# Shaping a nanobody against an IS110 family transposase

The target is an IS110 family transposase from Pseudomonadota, and the sequence used here may be just one domain of it. The binding site combines a largely helical surface with neighboring loops and a strand whose backbone is open to hydrogen bonding.

Target sequence: MSHFYLGIDVSKAKLDCALRLSNGKFRAKVVPNSLEGFTALLTWLNAQKAESVQVCMEATGIYWEDVAQHLATNGLTVSVVNPAQIKAYGASRLTRSKTDMVDAKLIADFCAERKPSAWQPRCEAEVTLR

Starting nanobody (VHH): EVQLVESGGGLVQAGGSLRLSCAASGFTVSSYMMYWYRQAPGKEREWVAAIARSGRTEYADSVKGRFTISRDNSKNTVYLQMNSLKPEDTAVYYCNVIRFENGVLLGEYWGQGTQVTVSS

Backbone model:
Amino acid sequence: MSHFYLGIDVSKAKLDCALRLSNGKFRAKVVPNSLEGFTALLTWLNAQKAESVQVCMEATGIYWEDVAQHLATNGLTVSVVNPAQIKAYGASRLTRSKTDMVDAKLIADFCAERKPSAWQPRCEAEVTLR
Amino acid sequence: EVQLVESGGGLVQAGGSLRLSCAASGFTVSSYMMYWYRQAPGKEREWVAAIARSGRTEYADSVKGRFTISRDNSKNTVYLQMNSLKPEDTAVYYCNVIRFENGVLLGEYWGQGTQVTVSS
Repeated sequence: MSHFYLGIDVSKAKLDCALRLSNGKFRAKVVPNSLEGFTALLTWLNAQKAESVQVCMEATGIYWEDVAQHLATNGLTVSVVNPAQIKAYGASRLTRSKTDMVDAKLIADFCAERKPSAWQPRCEAEVTLR
Repeated sequence: EVQLVESGGGLVQAGGSLRLSCAASGFTVSSYMMYWYRQAPGKEREWVAAIARSGRTEYADSVKGRFTISRDNSKNTVYLQMNSLKPEDTAVYYCNVIRFENGVLLGEYWGQGTQVTVSS
């Protein structure tokens, strides 16, 4: 069973998704930050044969909350990571090529190397009461 | 064993209504995001609607305001209410789920589909 790491760079309108393969290369997809986009993401992961996947994203702003909740409650392992840890990780990799366009890849690499613990979604009752 | 069985299709005049059912077994429909897709002859299968575990719904632009996805958890069934039907809605309609558990892909499941034909 192949194990994959998915880094997501979350914005208000879209999700930039980088699926890290076992050889360290990436497959990329951009989807809307919406139920349609979450559907497209799950369909894409199935098409990539991502048999076991851990998803990682930064806790930046508020737009990560919806996607993190949806993915986790739909059975994916999700880690939500302190932005300072991602920043420090990126700085520590001095020899790696870095562009503004690859934040999702950096998050996926962090996920693969540091294996952050799973984020616990709110239960449905807690979500309703808020 | 996971099964999805669609029903409720048929021949209907333009402007008419149909309600499709997707009866699920082997899993609980309220535990996963559930989808409706359709495929017209000679075309690619296209997404129509989704219902999230929370009950939040979304629709393709072509069906917004005319179609409603819902579920009845006591019957483990997902519905697609189709109103104001048009000839371009003619297709085989499929329900679908992609199941993950503890980060592991369990599979993608489709029903056999139900034919909807809208005559002018």

Residues are numbered sequentially along each chain, not by an antibody convention. All structures and binding outcomes here are computed predictions, not laboratory measurements.

At the start, the binder's CDR1 and CDR2 loops sit around target Leu35, Thr39 and His70, while CDR3 reaches across target Leu42 to the backbone of Glu51, Val53 and Gly75. Each candidate is made from the best design so far, the incumbent, and compared with it. Its replacements carry forward only if it becomes the new incumbent.

## 1. Glycine 103 to leucine

In the computational screen, glycine 103 to leucine is predicted to weaken binding greatly. Binder Gly103, in CDR3, hydrogen bonds through its backbone to target Val53, Gly75 and Thr77. The candidate has no reliable bound structure, but a reasonable inference is that this close approach leaves little room for a side chain.

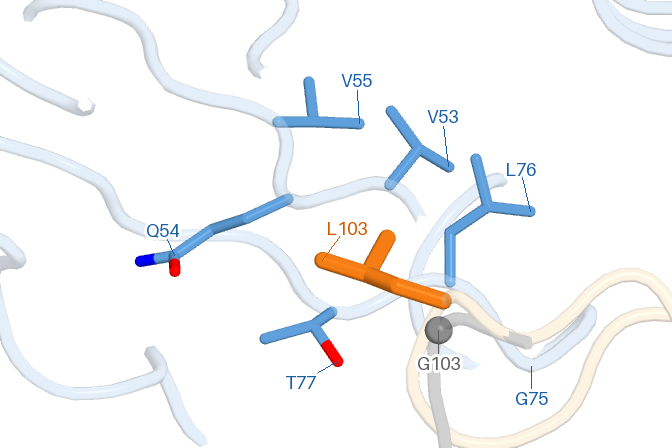
Glycine 103 to leucine, overlaid on the incumbent's pose, with the old residue in gray, the new in orange and target residues, including Val53, Gly75 and Thr77, in blue. Throughout, dashed lines are the polar contacts of just the one model drawn; a bond that most other predictions lack is treated as absent in the text.

## 2. Valine 104 to phenylalanine, leucine 105 to serine

Consider valine 104 to phenylalanine with leucine 105 to serine, which together worsen predicted binding. In CDR3, position 104 trades target Met1 for Ser52. Binder Ser105 keeps the backbone bond to target Glu51 but loses leucine's packing against Asn46 and Glu51. That loss may matter, though the replacements are not separated.

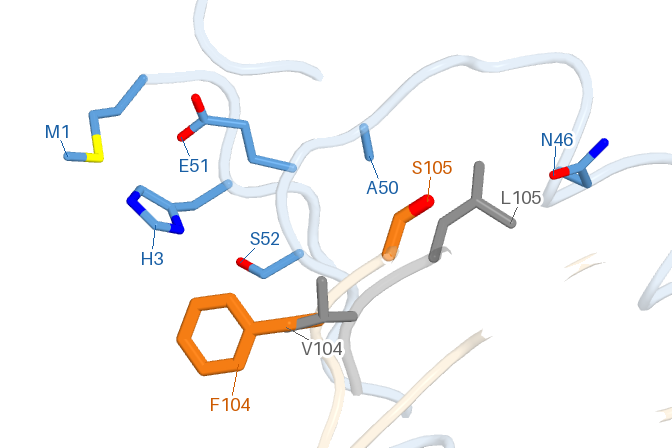
Valine 104 to phenylalanine and leucine 105 to serine, near target Met1, Asn46, Glu51 and Ser52.

## 3. Alanine 50 to valine, glutamate 58 to aspartate

The prediction for alanine 50 to valine with glutamate 58 to aspartate: a large improvement. In CDR2, Ala50 only grazes target Thr39, whereas the larger Val50 rests against target Leu35, a natural hydrophobic partner. The shorter Asp58 stays against that leucine but gives up glutamate's hydrogen bonds to the target backbone. This candidate becomes the incumbent.

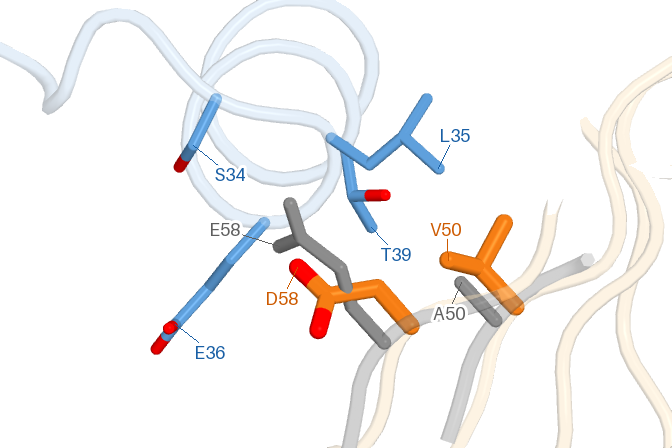
Alanine 50 to valine and glutamate 58 to aspartate, near target Leu35, Glu36 and Thr39.

## 4. Tyrosine 32 to arginine

After tyrosine 32 to arginine, the binder is expected to bind about as before. Either side chain at this CDR1 position only brushes target Asn74, so there is probably little to gain or lose. The incumbent stays.

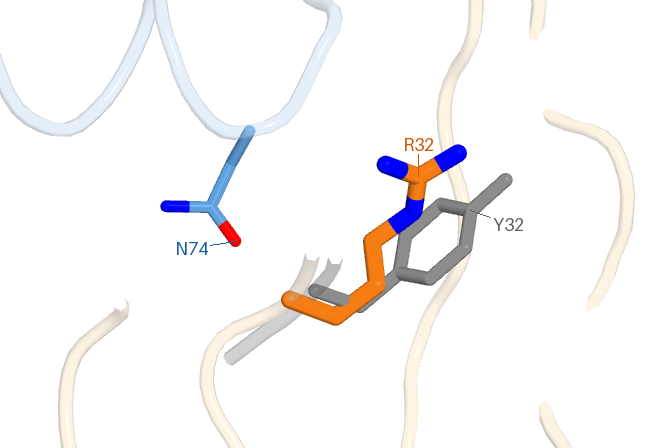
Tyrosine 32 to arginine, beside target Asn74.

## 5. Valine 50 to alanine, glutamate 108 to asparagine

With valine 50 to alanine and glutamate 108 to asparagine in place, the binder is predicted to underperform the incumbent. Position 50 loses its hold on target Leu35. In CDR3, Asn108 still touches target Asn46 but lacks glutamate's hydrogen bond to it. This fits a useful role for valine, though either loss could be responsible.

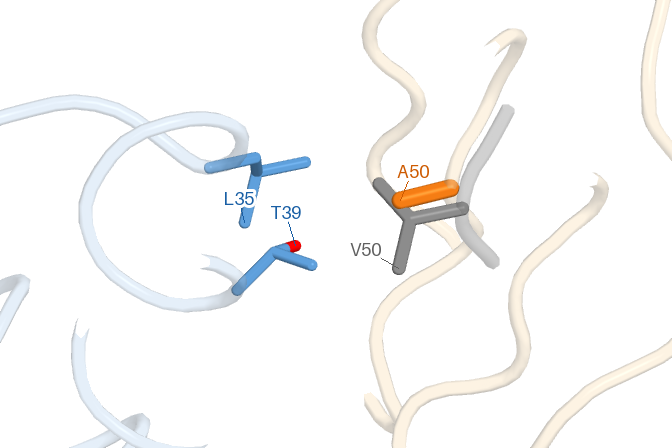
Valine 50 to alanine, near target Leu35 and Thr39.

## 6. Arginine 56 to isoleucine, glycine 103 to tyrosine

Arginine 56 to isoleucine is evaluated with glycine 103 to tyrosine, and the computed call is strongly unfavorable. No trustworthy pose emerges. Isoleucine cannot make the salt bridge from CDR2 to target Asp66, and tyrosine probably crowds the backbone pairing with target Val53 and Gly75. Candidate 1 suggests that losing glycine could suffice.

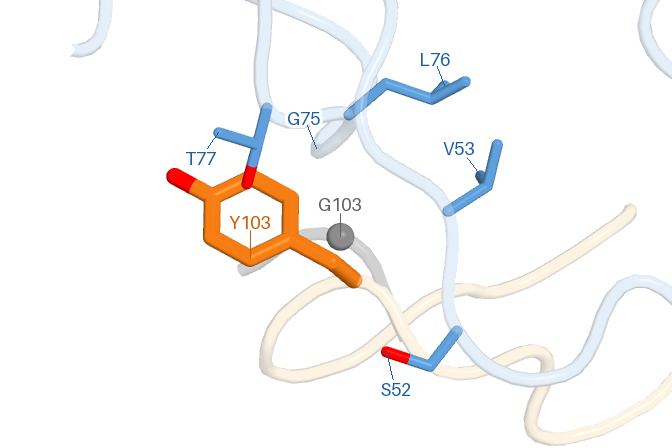
Glycine 103 to tyrosine, overlaid on the incumbent's pose near target Val53, Gly75 and Thr77.

## 7. Valine 104 to histidine, leucine 105 to lysine

In the screen, valine 104 to histidine with leucine 105 to lysine is predicted to weaken binding sharply. Position 104 shifts from target Met1 to Ser52, and Lys105 hydrogen bonds to target Asn46 in place of leucine's packing. Binder Ile98 and Phe100 also lose contact with target Leu42. The new polar bonds apparently cannot repay the lost nonpolar contact.

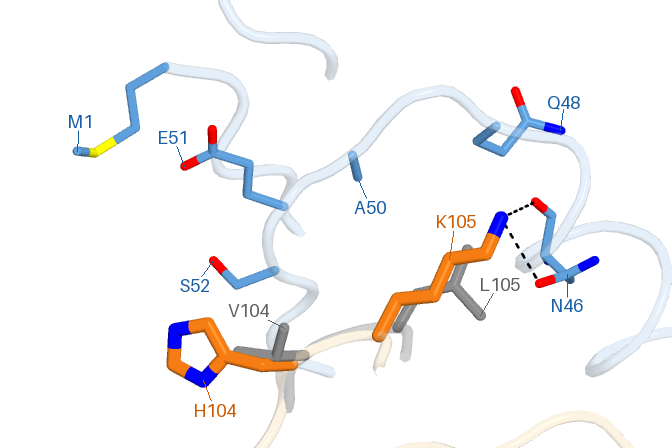
Valine 104 to histidine and leucine 105 to lysine, near target Met1, Asn46, Glu51 and Ser52.

## 8. Alanine 52 to leucine, glutamate 101 to serine

Consider alanine 52 to leucine with glutamate 101 to serine, which makes predicted binding far worse. In the incumbent, Ala52 of CDR2 lightly touches target Leu35 and His70, and Glu101 of CDR3 skims target Gly75. The candidate cannot be placed with confidence. Leucine may be too large for the space, but the contacts do not settle the cause.

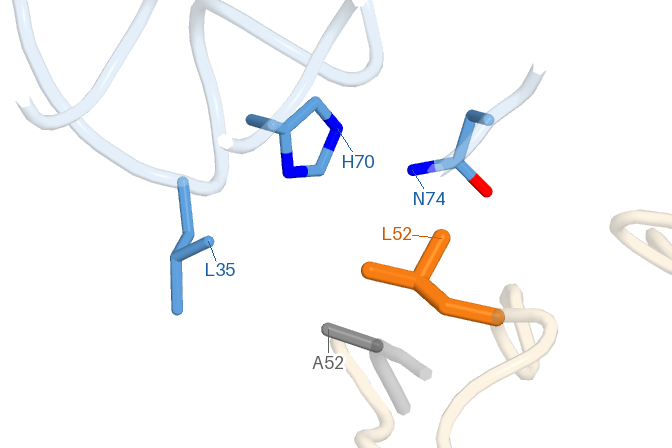
Alanine 52 to leucine, near target Leu35, His70 and Asn74.

## 9. Arginine 53 to leucine, phenylalanine 100 to tyrosine

The prediction for arginine 53 to leucine with phenylalanine 100 to tyrosine: a large setback. In CDR2, Leu53 lies against target Thr73 but forfeits arginine's hydrogen bond there and its salt bridge to target Glu124. In CDR3, Tyr100 bonds to the backbone of target Ala50 and loses contact with Leu45. Both the missing charge and a hydroxyl among leucines are plausible costs.

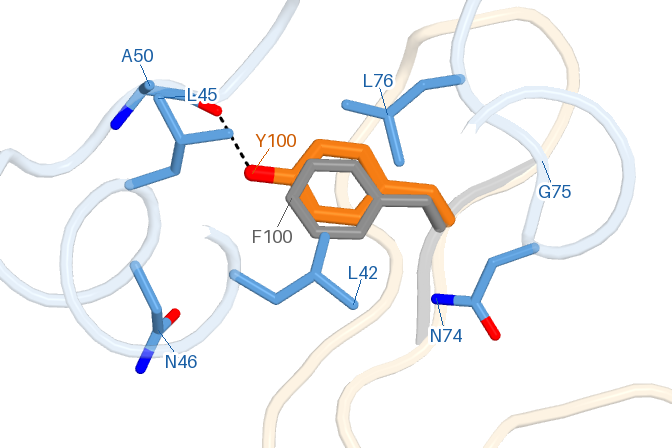
Phenylalanine 100 to tyrosine, among target Leu42, Leu45, Ala50 and Leu76.

## 10. Tyrosine 32 to phenylalanine, aspartate 58 to phenylalanine

After tyrosine 32 to phenylalanine and aspartate 58 to phenylalanine, the binder is expected to bind far more loosely. Its placement becomes uncertain. Since position 32 hardly reaches target Asn74 and tolerates arginine, suspicion falls on position 58, where a bulky ring replaces a short acid against target Leu35.

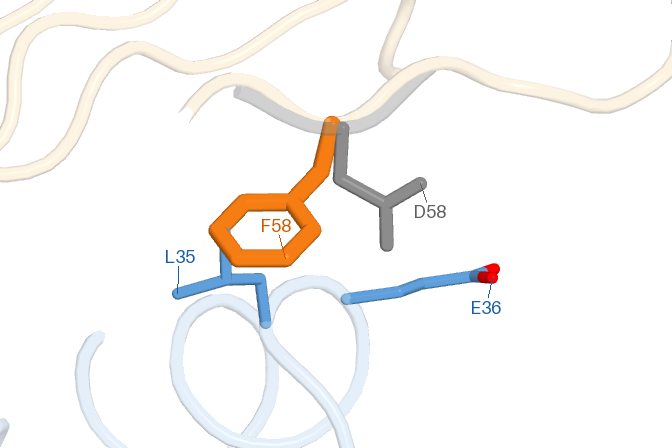
Aspartate 58 to phenylalanine, overlaid on the incumbent's pose near target Leu35 and Glu36.

## 11. Threonine 57 to phenylalanine, glycine 103 to aspartate

With threonine 57 to phenylalanine and glycine 103 to aspartate in place, the binder is predicted to fall far below the incumbent. No dependable complex results. Thr57 in CDR2 makes only glancing contact with target Leu35, so the likelier problem is a charged side chain where Gly103 meets target Val53 and Gly75.

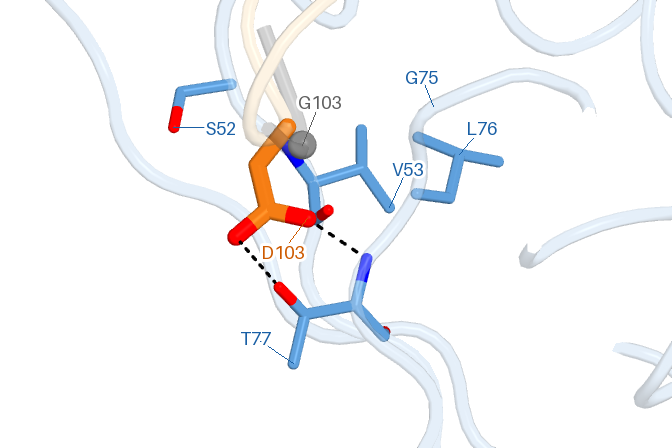
Glycine 103 to aspartate, near target Val53, Gly75 and Thr77.

## 12. Tyrosine 35 to leucine, serine 54 to aspartate

Tyrosine 35 to leucine is evaluated with serine 54 to aspartate, and the computed call is favorable. The smaller CDR1 residue still meets target Thr39, while position 54 in CDR2 remains peripheral, now near target His70 instead of Glu124.

Elsewhere, binder Met33 gains contact with target Thr39, Ala52 with target Leu35, and Asp58 bonds to the backbone of target Glu36. Removing the ring may let these neighbors settle, though neither replacement is isolated. This candidate becomes the incumbent.

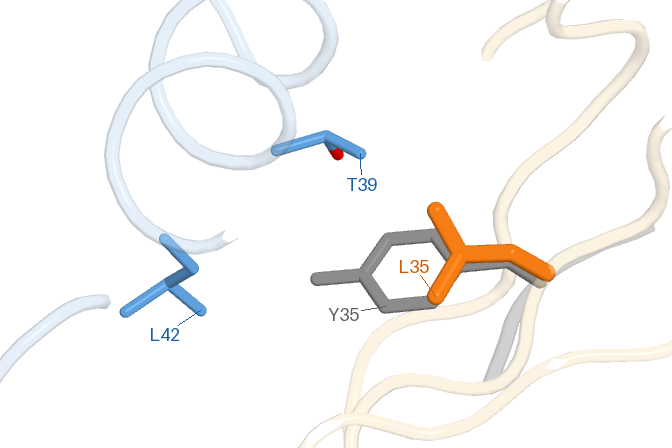
Tyrosine 35 to leucine, near target Thr39 and Leu42.

## 13. Aspartate 54 to glutamine, arginine 56 to serine

In the screen, aspartate 54 to glutamine with arginine 56 to serine is predicted to leave binding essentially unchanged. Binder Gln54 adds a hydrogen bond to target Thr73, while Ser56 loses the salt bridge to target Asp66. The effects may cancel, or both may be small. The incumbent stays.

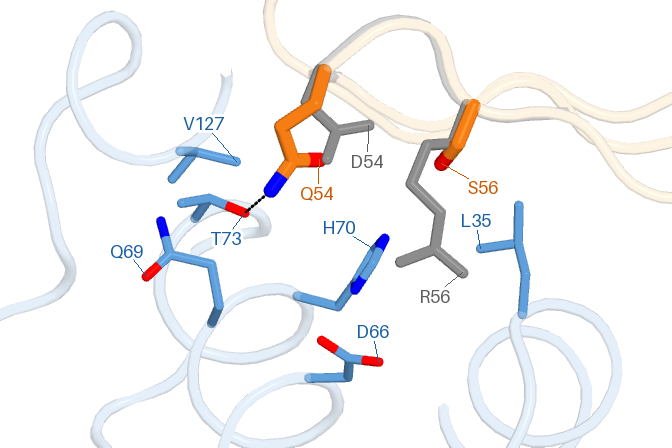
Aspartate 54 to glutamine and arginine 56 to serine, near target Asp66, His70 and Thr73.

## 14. Leucine 35 to glycine

Consider the binder's leucine 35 to glycine, which improves predicted binding. Glycine makes no lasting contact where leucine touched target Thr39, and binder Met33 also leaves that threonine, while binder Arg53 gains packing against target Thr73. The contacts do not readily explain the gain, though less bulk here may let the binder seat better. This candidate becomes the incumbent.

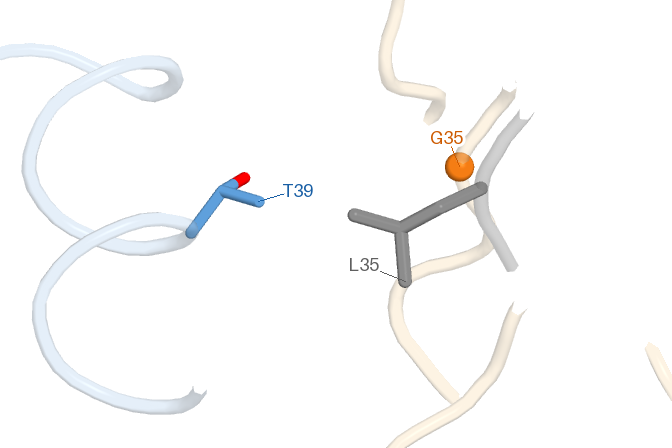
Binder leucine 35 to glycine, beside target Thr39.

## 15. Glutamate 101 to arginine

The prediction for glutamate 101 to arginine: a neutral change. Both residues scarcely reach target Gly75, which probably explains why this CDR3 position tolerates a reversed charge. Binder Gly103 gains a backbone hydrogen bond to target Thr77 without evident benefit, and the incumbent stays.

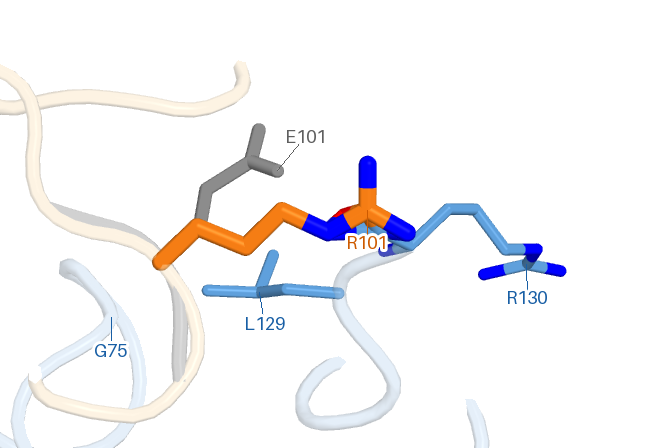
Glutamate 101 to arginine, with target Gly75, Leu129 and Arg130.

## 16. Aspartate 58 to tyrosine, glycine 103 to serine

After aspartate 58 to tyrosine and glycine 103 to serine, the binder is expected to bind much more loosely. Binder Ser103 keeps the backbone pairing and adds hydrogen bonds to target Val53 and Thr77. Tyr58 removes a negative charge near target Glu36 but loses the bond to its backbone, and binder Val50 and Ala52 come away from target Leu35. A disturbed CDR2 patch may outweigh the added bonds, although serine could carry its own cost.

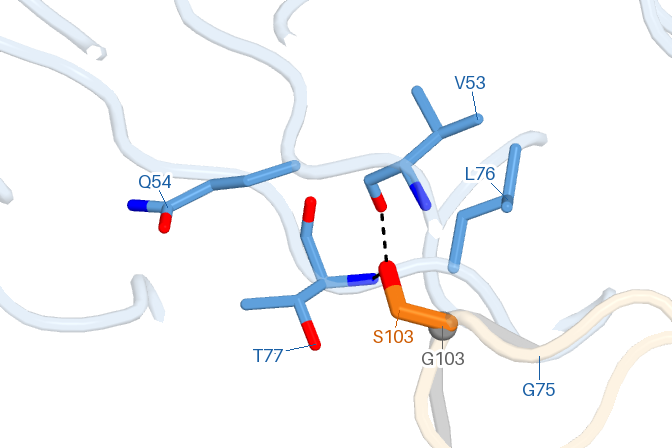
Glycine 103 to serine, near target Val53, Gly75 and Thr77.

## 17. Aspartate 58 to tryptophan, phenylalanine 100 to tyrosine

With aspartate 58 to tryptophan and phenylalanine 100 to tyrosine in place, the binder is predicted to trail the incumbent badly. There is no credible pose to inspect. Tryptophan may crowd target Leu35, and tyrosine brings a polar group toward target Leu42, Leu45 and Leu76. Both echo earlier setbacks, but neither is tested alone.

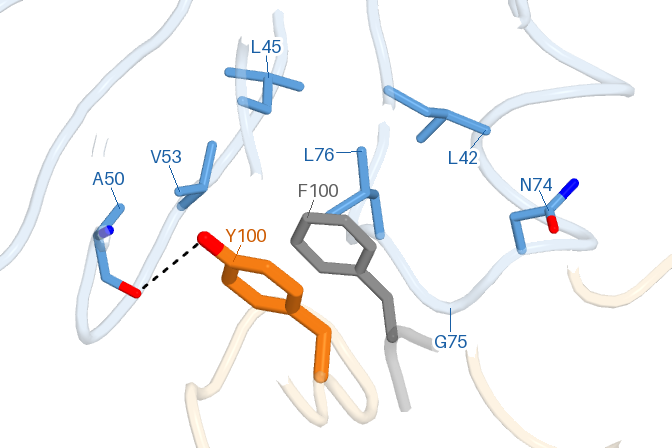
Phenylalanine 100 to tyrosine, near target Leu42, Leu45, Gly75 and Leu76.

## 18. Tyrosine 32 to threonine, asparagine 102 to lysine

Tyrosine 32 to threonine is evaluated with asparagine 102 to lysine, and the computed call is neutral. Binder Thr32 gains a hydrogen bond to target Asn74. In CDR3, Lys102 preserves the bond to target Gly75, which runs between backbones and so probably depends little on the side chain. The incumbent stays.

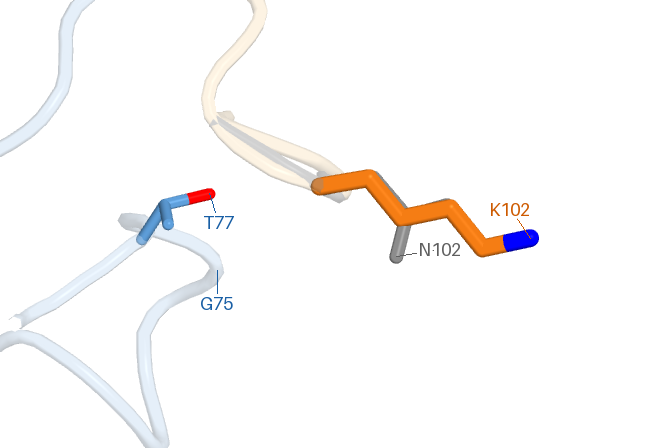
Asparagine 102 to lysine, near target Gly75 and Thr77.

## The best design and what the target wants

Candidate 14 is the best design, predicted to bind far better than the start. It carries tyrosine 35 to glycine, alanine 50 to valine, serine 54 to aspartate and glutamate 58 to aspartate.

Final sequence: EVQLVESGGGLVQAGGSLRLSCAASGFTVSSYMMGWYRQAPGKEREWVAVIARDGRTDYADSVKGRFTISRDNSKNTVYLQMNSLKPEDTAVYYCNVIRFENGVLLGEYWGQGTQVTVSS

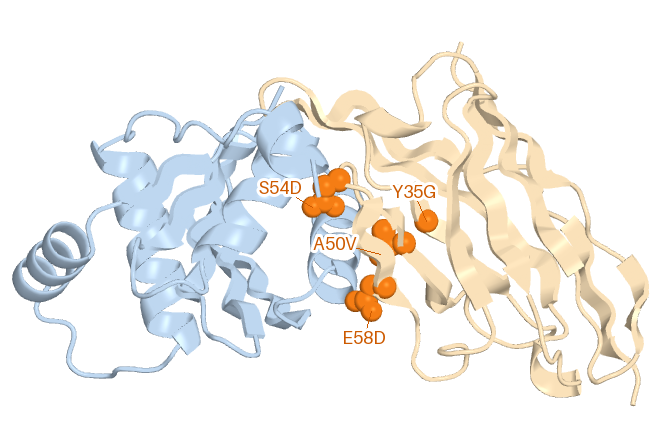
The whole final complex, with the target in pale blue, the binder in pale orange and side chains that differ from the start as orange spheres.

In CDR3, the predictions favor hydrophobic packing alongside backbone pairing. Binder Ile98 and Phe100 cover the patch around target Leu42, Leu105 lies against target Asn46, Ala50 and Glu51, and Glu108 hydrogen bonds to that asparagine. Binder Gly103 pairs with target Val53 and Gly75. Every candidate replacing this glycine fares far worse, although only leucine is tested alone.

Around target Leu35 and Thr39, the predictions favor compact binder residues: Val50, Ala52, Asp58 and Gly35, the last being the only gain traced to a single replacement. They also favor keeping binder Arg53 opposite target Glu124. Binder positions 32, 101 and 102 look tolerant, as do 54 and 56 when changed together.

On the evidence of paired replacements, the predictions argue against aromatic rings at binder position 58, extra bulk at 52, a hydroxyl on the ring at 100 and polar residues at 105. Above all, they favor keeping a close nonpolar fit over trading it for extra hydrogen bonds.